Tuning a minibinder against a C1q domain-containing protein

The target was a C1q domain-containing protein from Percomorphaceae.

Target sequence: FLKLHCSLSLSLSLSVRQVAFSASLVAGSKSGHEYTTGPFPTNTLLIYKHVVTNIGNAYNSNTGLFTAPVRGAYHFEWWIIEDYGGRAASAVLVKNSENVFMAWEKRGSVSNGVTLLLEVGDVVFMRLLANTVARDNDNHHTTFSGHLLFTM

Starting binder: DDDDDDDEDAADMDDEQFRRFFASNPEDEDAMLDQIERMLKKEYEEGEMGDEQFKEQMAAIKRMRKERKAQQ

Predicted complex (target, then binder):
């Protein structure tokens, strides 16, 4: 009976996969740090260093990559704000090598979101479009978040 | 209609301009993957990343490069 109970409890625990992350672009509040990312002459990876939540450890804040640990439906959303210097803010969510959705705004902030079916090992990340900017500060305006809705 | 300052910005991009601006350029994709690789190696060399995590992330980059070549 004890062996069956332990096996059933472990099996139930392994059947519940929890994947969720939220991060903002700028980590720390050190004086003199640039709070504006970009502009760059080419499309450039955004790495969100200030990690609030990383359940399941699927977001790598060293590379900016989210890697799906299980097959399932995932929801992602992102916010971006321009630096009030006259350049637009624009970020694209990329799945593997495919541009999926864009958020673009010249004045203020903007967001977008998407639900994706991901296979194990699929990669999702954010790309700052060339010649655009992303501002962040201790209020964490420029963010990237995602979570597993359900396994498939 | 008092403001003559055209607040023209990339928000007025037509669909074709958007397509060109948004479209992936193979050289830009390769440059981005090179950048990711450099950042990953830097973090690993600085001791901010363990061996297993480094191997997993390098494998992800390799898969992305392979997928890109298959699209060329």

All structures and binding outcomes here were predicted from modelled complexes, and none was measured.

The first step, p.Met32Phe, left the predicted interface about as strong as that of the starting binder, our initial reference. The model could not place the binder reliably with either side chain at this position in its third helix, so there were no contacts to compare. The reference stayed.

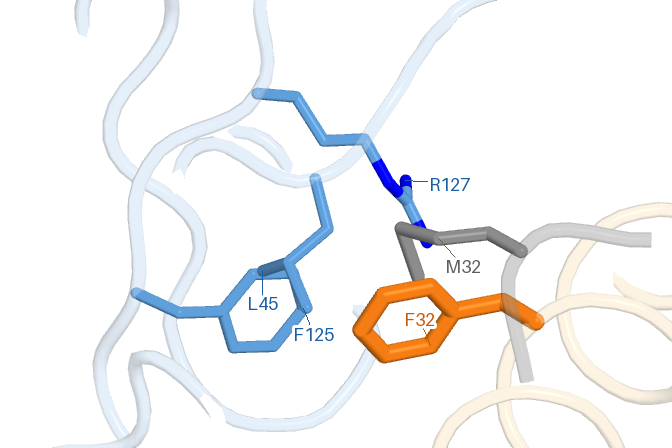
The p.Met32Phe mutation near target Leu45, Phe125 and Arg127, with the old side chain gray, the new one orange and target residues blue. Each close-up shows one of several predicted models, with close polar atoms joined by dashes; the discussion ignores those that don't recur across predictions.

In the p.Ala23Gln variant, predicted binding was roughly as strong as in the reference. A longer, polar side chain in this binder loop left the docking just as uncertain, and it was not kept.

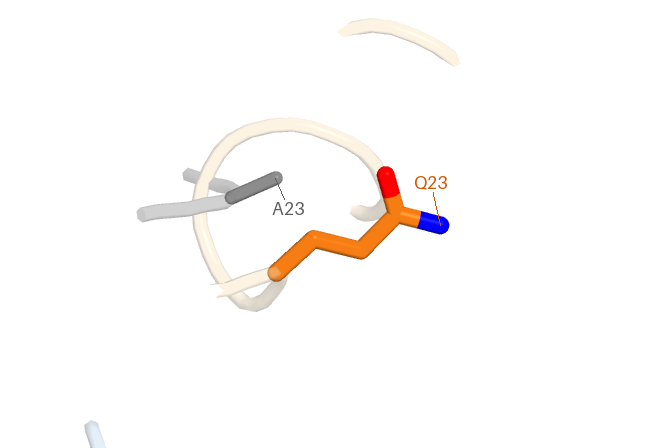
The p.Ala23Gln mutation, with no target residue close enough to draw.

Here is what p.Leu40Phe/p.Glu43Asp did: it lowered predicted affinity. These mutations in the third helix enlarged a hydrophobic side chain and shortened an acidic one. With neither design settling on the target, contacts could not explain the drop, and the pair was discarded.

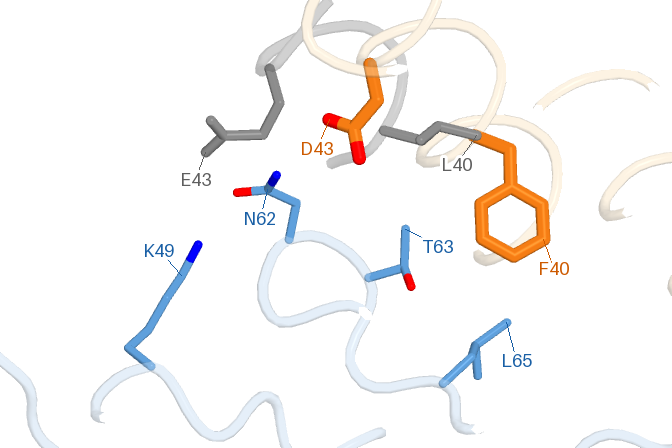
The p.Leu40Phe/p.Glu43Asp mutations near target Lys49, Asn62, Thr63 and Leu65.

With p.Glu43Gln, the modelled interaction benefited. The binder now had a credible placement, in which Gln43 hydrogen-bonded to Asn60 and lay against Asn62 in a target loop. Glutamine has nearly the shape of glutamate but is uncharged and can donate hydrogen bonds as well as accept them, which probably suited these asparagines. This became the reference.

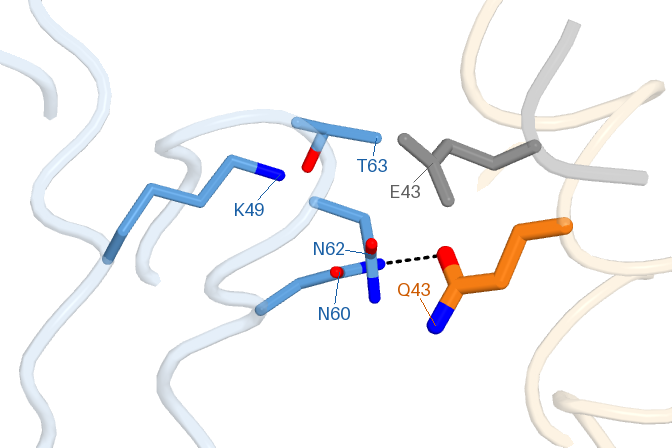
The p.Glu43Gln mutation near target Lys49, Asn60, Asn62 and Thr63.

Next the binder was changed by p.Ser24Asn/p.Met32Phe, and predicted binding improved. In a binder loop, Ser24 had made no lasting contact, while Asn24 grazed target Asn43, Ser97, Asn99 and Arg127. Phe32 kept methionine's contacts with target Leu45 and Phe125 and added Arg127, plausibly because a broad ring covers more surface.

The binder also shifted. Its Ala10 reached target Trp104, its Gln57 switched hydrogen-bond partners from Thr67 to Asn60, and its Ile36 let go of Leu45 and Thr63. Phe32 had been tried alone only before the binder had a clear placement, so neither mutation could claim the gain. Both entered the reference.

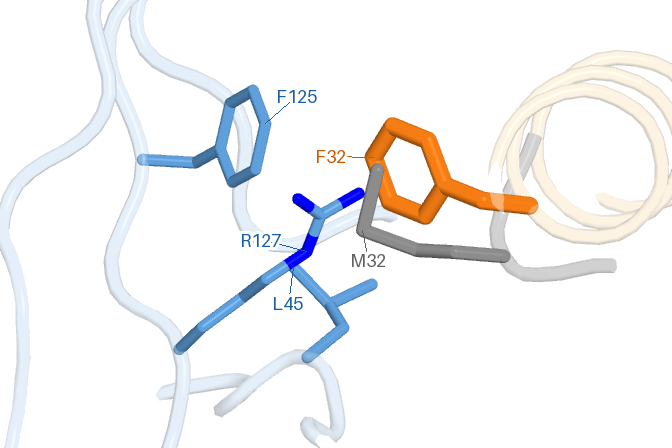
The p.Met32Phe mutation near target Leu45, Phe125 and Arg127.

The model said p.Ala10Ser/p.Leu40Met greatly weakened the interface. Ala10, in the first helix, had rested on target Trp104 and Lys106, and Leu40 on target Thr63. The variant had no dependable placement. Either the added hydroxyl or the more flexible methionine could have disturbed the packing, and the reference stood.

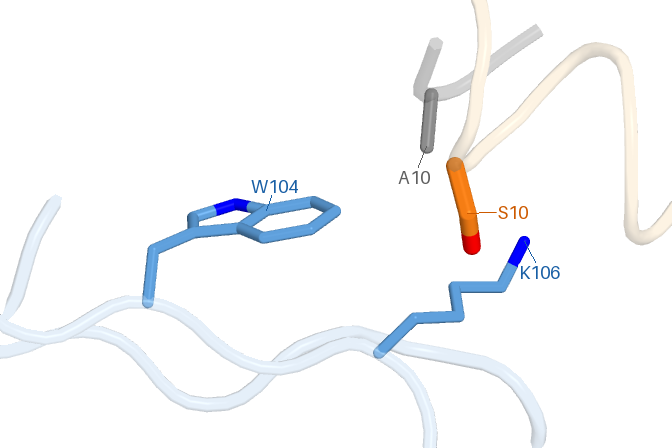
The p.Ala10Ser mutation near target Trp104 and Lys106, with the variant laid onto the earlier design's pose.

In the p.Glu29Leu/p.Glu67Val variant, predicted binding was far weaker than in the reference, and the docking became uncertain. Glu29, in the third helix, had formed a salt bridge with Arg127 on a target strand, while Glu67, in the fourth, only brushed target Asn96. Leucine cannot pair with a charge, making the lost bridge the likelier cause, though this rejected pair could not establish that.

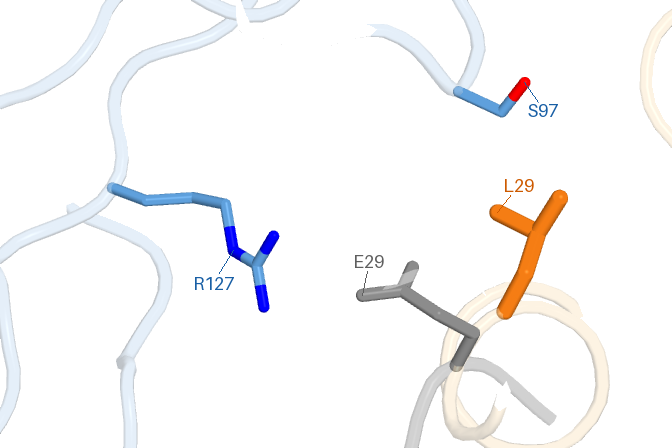
The p.Glu29Leu mutation near target Ser97 and Arg127.

As for p.Asp6Arg/p.Gln71Glu, it kept predicted affinity about the same. Near one end of the binder, Asp6 had skimmed target Lys106 and Arg107, and Arg6 skimmed only Lys106. Near the other, both versions of residue 71 just reached target Ser97. Such marginal contacts may explain why the charge changes mattered little. Binder Arg63 gained a hydrogen bond to the backbone of target Gly121, but the reference was unchanged.

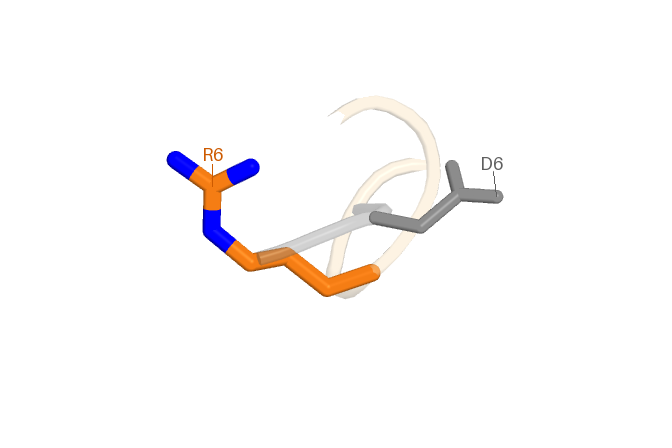
The p.Asp6Arg mutation, with the old binder laid onto the new pose and no target residue close enough to draw.

With p.Glu29Gln/p.Glu48Gln, the modelled interaction suffered badly, and the binder lost its defined position. Glu48, in a loop, had only a glancing contact with target Asn62, so suspicion again fell on Glu29. Glutamine preserved its size but not the charge that paired with target Arg127. Neither mutation was kept.

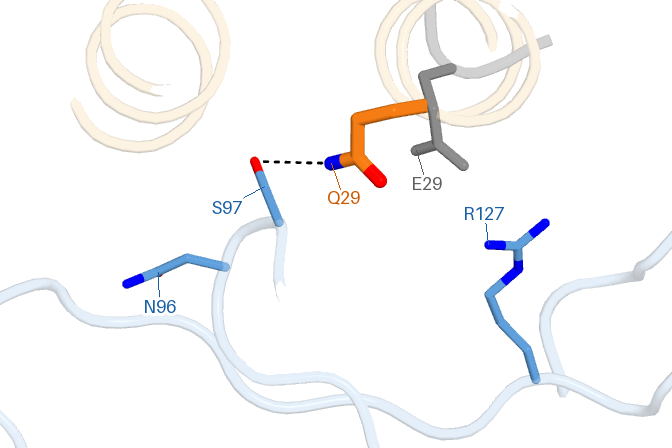
The p.Glu29Gln mutation near target Asn96, Ser97 and Arg127.

The binder was then changed by p.Ile36Glu, and a steep fall in predicted binding followed. Ile36, in the third helix, had packed against Leu65 on a target strand. Burying a carboxylate against leucine costs it water without offering a polar partner, which may be why the model could no longer seat the binder. Isoleucine stayed.

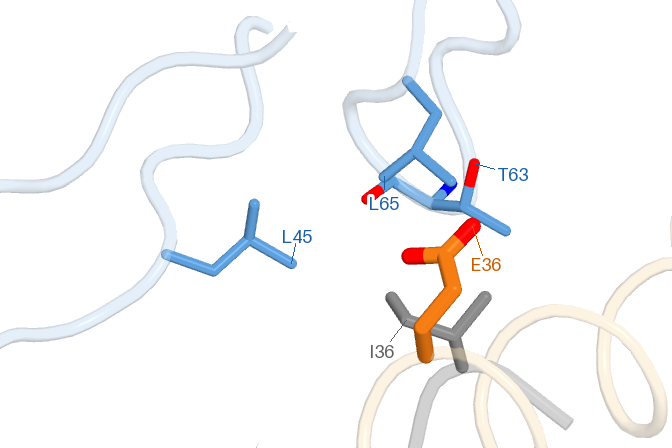
The p.Ile36Glu mutation near target Leu45, Thr63 and Leu65, with the variant laid onto the earlier design's pose.

According to the model, p.Arg63Met weakened the interface. From the fourth helix, Arg63 had made a salt bridge with target Asp122 and a hydrogen bond to the backbone of Val120. Methionine held no steady contact, and binder Ala10 also lost touch with Trp104. The site apparently wanted arginine's charged, hydrogen-bonding tip as well as its length, and the reference kept it.

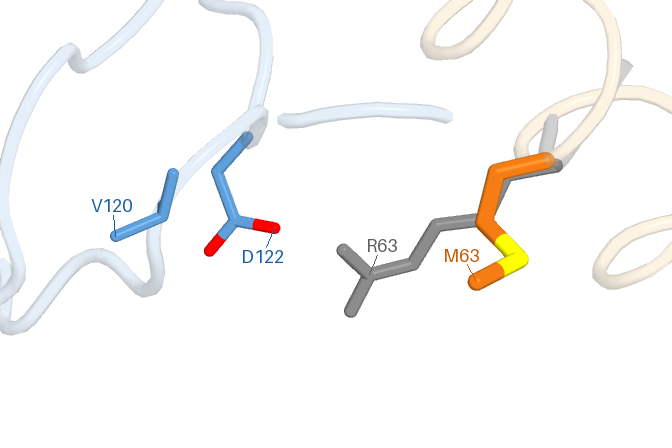
The p.Arg63Met mutation near target Val120 and Asp122.

In the p.Glu29Lys variant, predicted binding was much weaker than in the reference, with no trustworthy placement. This time position 29 changed alone, putting a positive charge where the salt bridge to target Arg127 had been. Leucine, glutamine and lysine all lack a negative charge, so its loss was the simplest explanation for all three results. Glu29 remained.

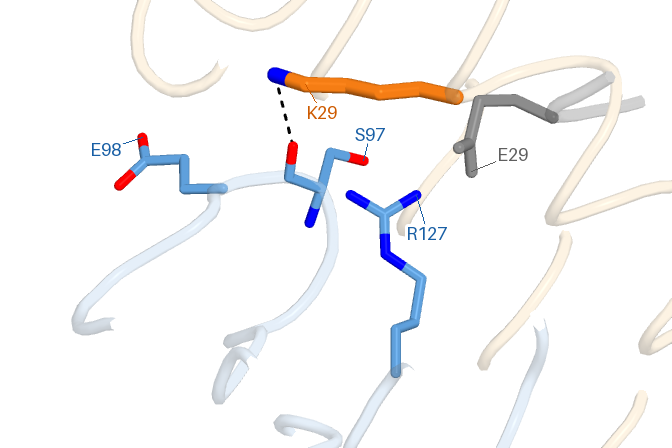
The p.Glu29Lys mutation near target Ser97, Glu98 and Arg127.

Here is what p.Met39Gln did: it sharply lowered predicted affinity. Met39, in the third helix, had lain against Ile47 and Thr63 in the target's loops, and the variant no longer docked convincingly. Glutamine has similar reach, but its polar amide was presumably a poor match for this largely nonpolar contact. It was dropped.

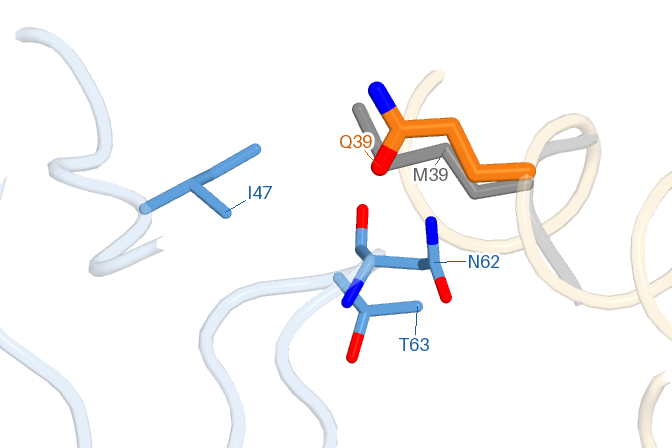
The p.Met39Gln mutation near target Ile47, Asn62 and Thr63.

With p.Leu40Met/p.Arg68Lys, the modelled interaction suffered severely, leaving the binder's position unresolved. Leu40 had touched target Thr63, and Arg68, in the fourth helix, target Ser97. Both swaps were conservative, and those contacts did not explain so large a loss. Met40 had now appeared in two much weaker variants, though never alone. The reference held.

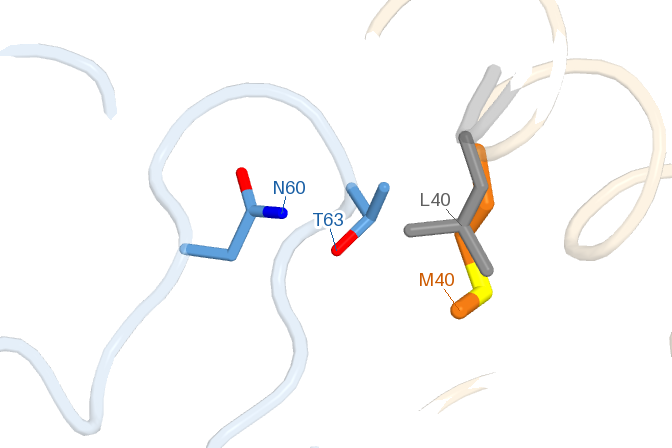
The p.Leu40Met mutation near target Asn60 and Thr63.

The binder was next changed by p.Phe18Met/p.Met39Phe, and predicted binding was heavily impaired. Phe18, in the second helix, had packed against Met102 and Trp104 on a target strand, and Met39 against Ile47 and Thr63. The variant found no reliable fit. Both positions stayed hydrophobic, so shape may have mattered, through a ring lost at 18 or a ring crowded in at 39. Both mutations were set aside.

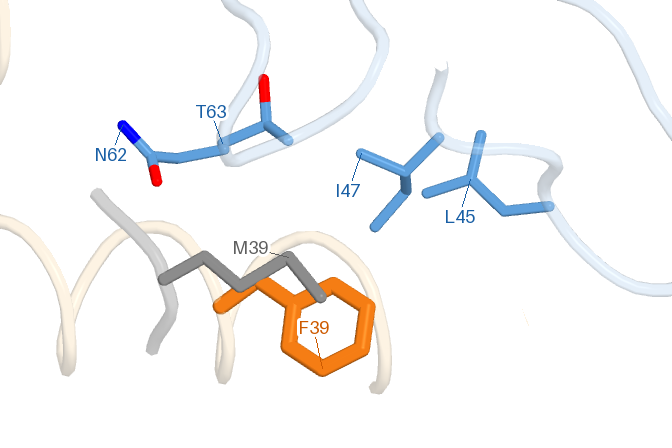
The p.Met39Phe mutation near target Leu45, Ile47, Asn62 and Thr63.

The model said p.Ala23Gln/p.Glu56Phe greatly strengthened the interface. Residue 23 had no steady target contact before or after, and neither had Glu56 in the fourth helix. Phe56, however, nestled against target Thr67, Ala68, Pro69, Val120 and Gly121, a mostly nonpolar patch well suited to an aromatic ring. Elsewhere, binder Ile36 regained Thr63, Arg63 hydrogen-bonded to the Gly121 backbone, and Ala10 left Trp104. Phe56 was the likely driver, although it was never tested alone. Both mutations were kept.

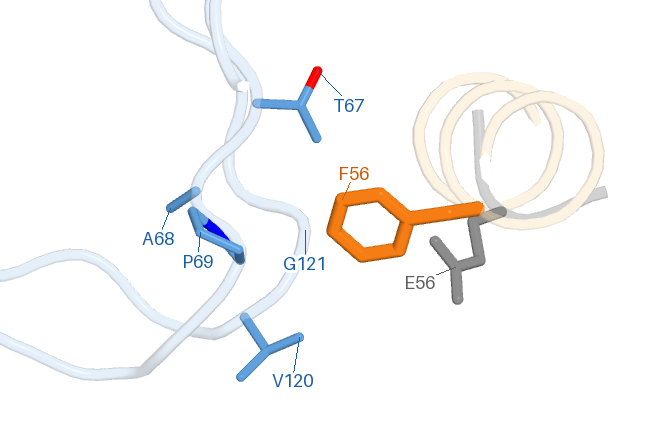
The p.Glu56Phe mutation near target Thr67, Ala68, Pro69, Val120 and Gly121.

That variant was the best overall, carrying p.Ala23Gln/p.Ser24Asn/p.Met32Phe/p.Glu43Gln/p.Glu56Phe. It had a confidently modelled interface and was predicted to bind far better than the starting binder.

Final binder: DDDDDDDEDAADMDDEQFRRFFQNNPEDEDAFLDQIERMLKKQYEEGEMGDEQFKFQMAAIKRMRKERKAQQ

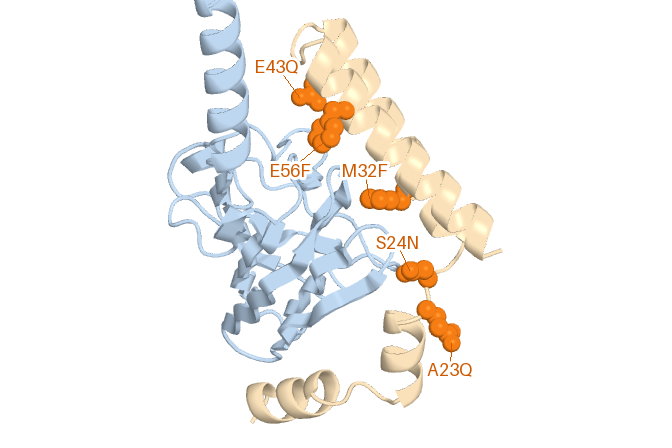
The final complex, with the target pale blue, the binder pale orange and side chains that differ from the start as orange spheres.

For this target, the predictions favored a hydrophobic face on the binder's third helix: Phe32 against target Leu45 and Phe125, Ile36 against Leu65 and Thr63, and Met39 and Leu40 against Thr63. They also favored an aromatic ring at binder position 56, on the patch around target Pro69 and Val120. Binder Phe18, Phe21 and Met64 extended the packing to target Met102, Leu129 and Val123, respectively.

Around that packing, the predictions favored an acid at binder position 29 for target Arg127, a neutral amide at 43 for Asn60 and Asn62, and arginine at 63 for the stretch from Val120 to Asp122. Binder Gln57 also hydrogen-bonded to Asn60, and Asp7 paired with Arg107, though neither was varied. The changes to avoid were removing the negative charge at 29, putting glutamate at 36 or glutamine at 39, and trading Arg63 for methionine. Replacing Leu40 also looked risky, though that evidence came only from paired mutations.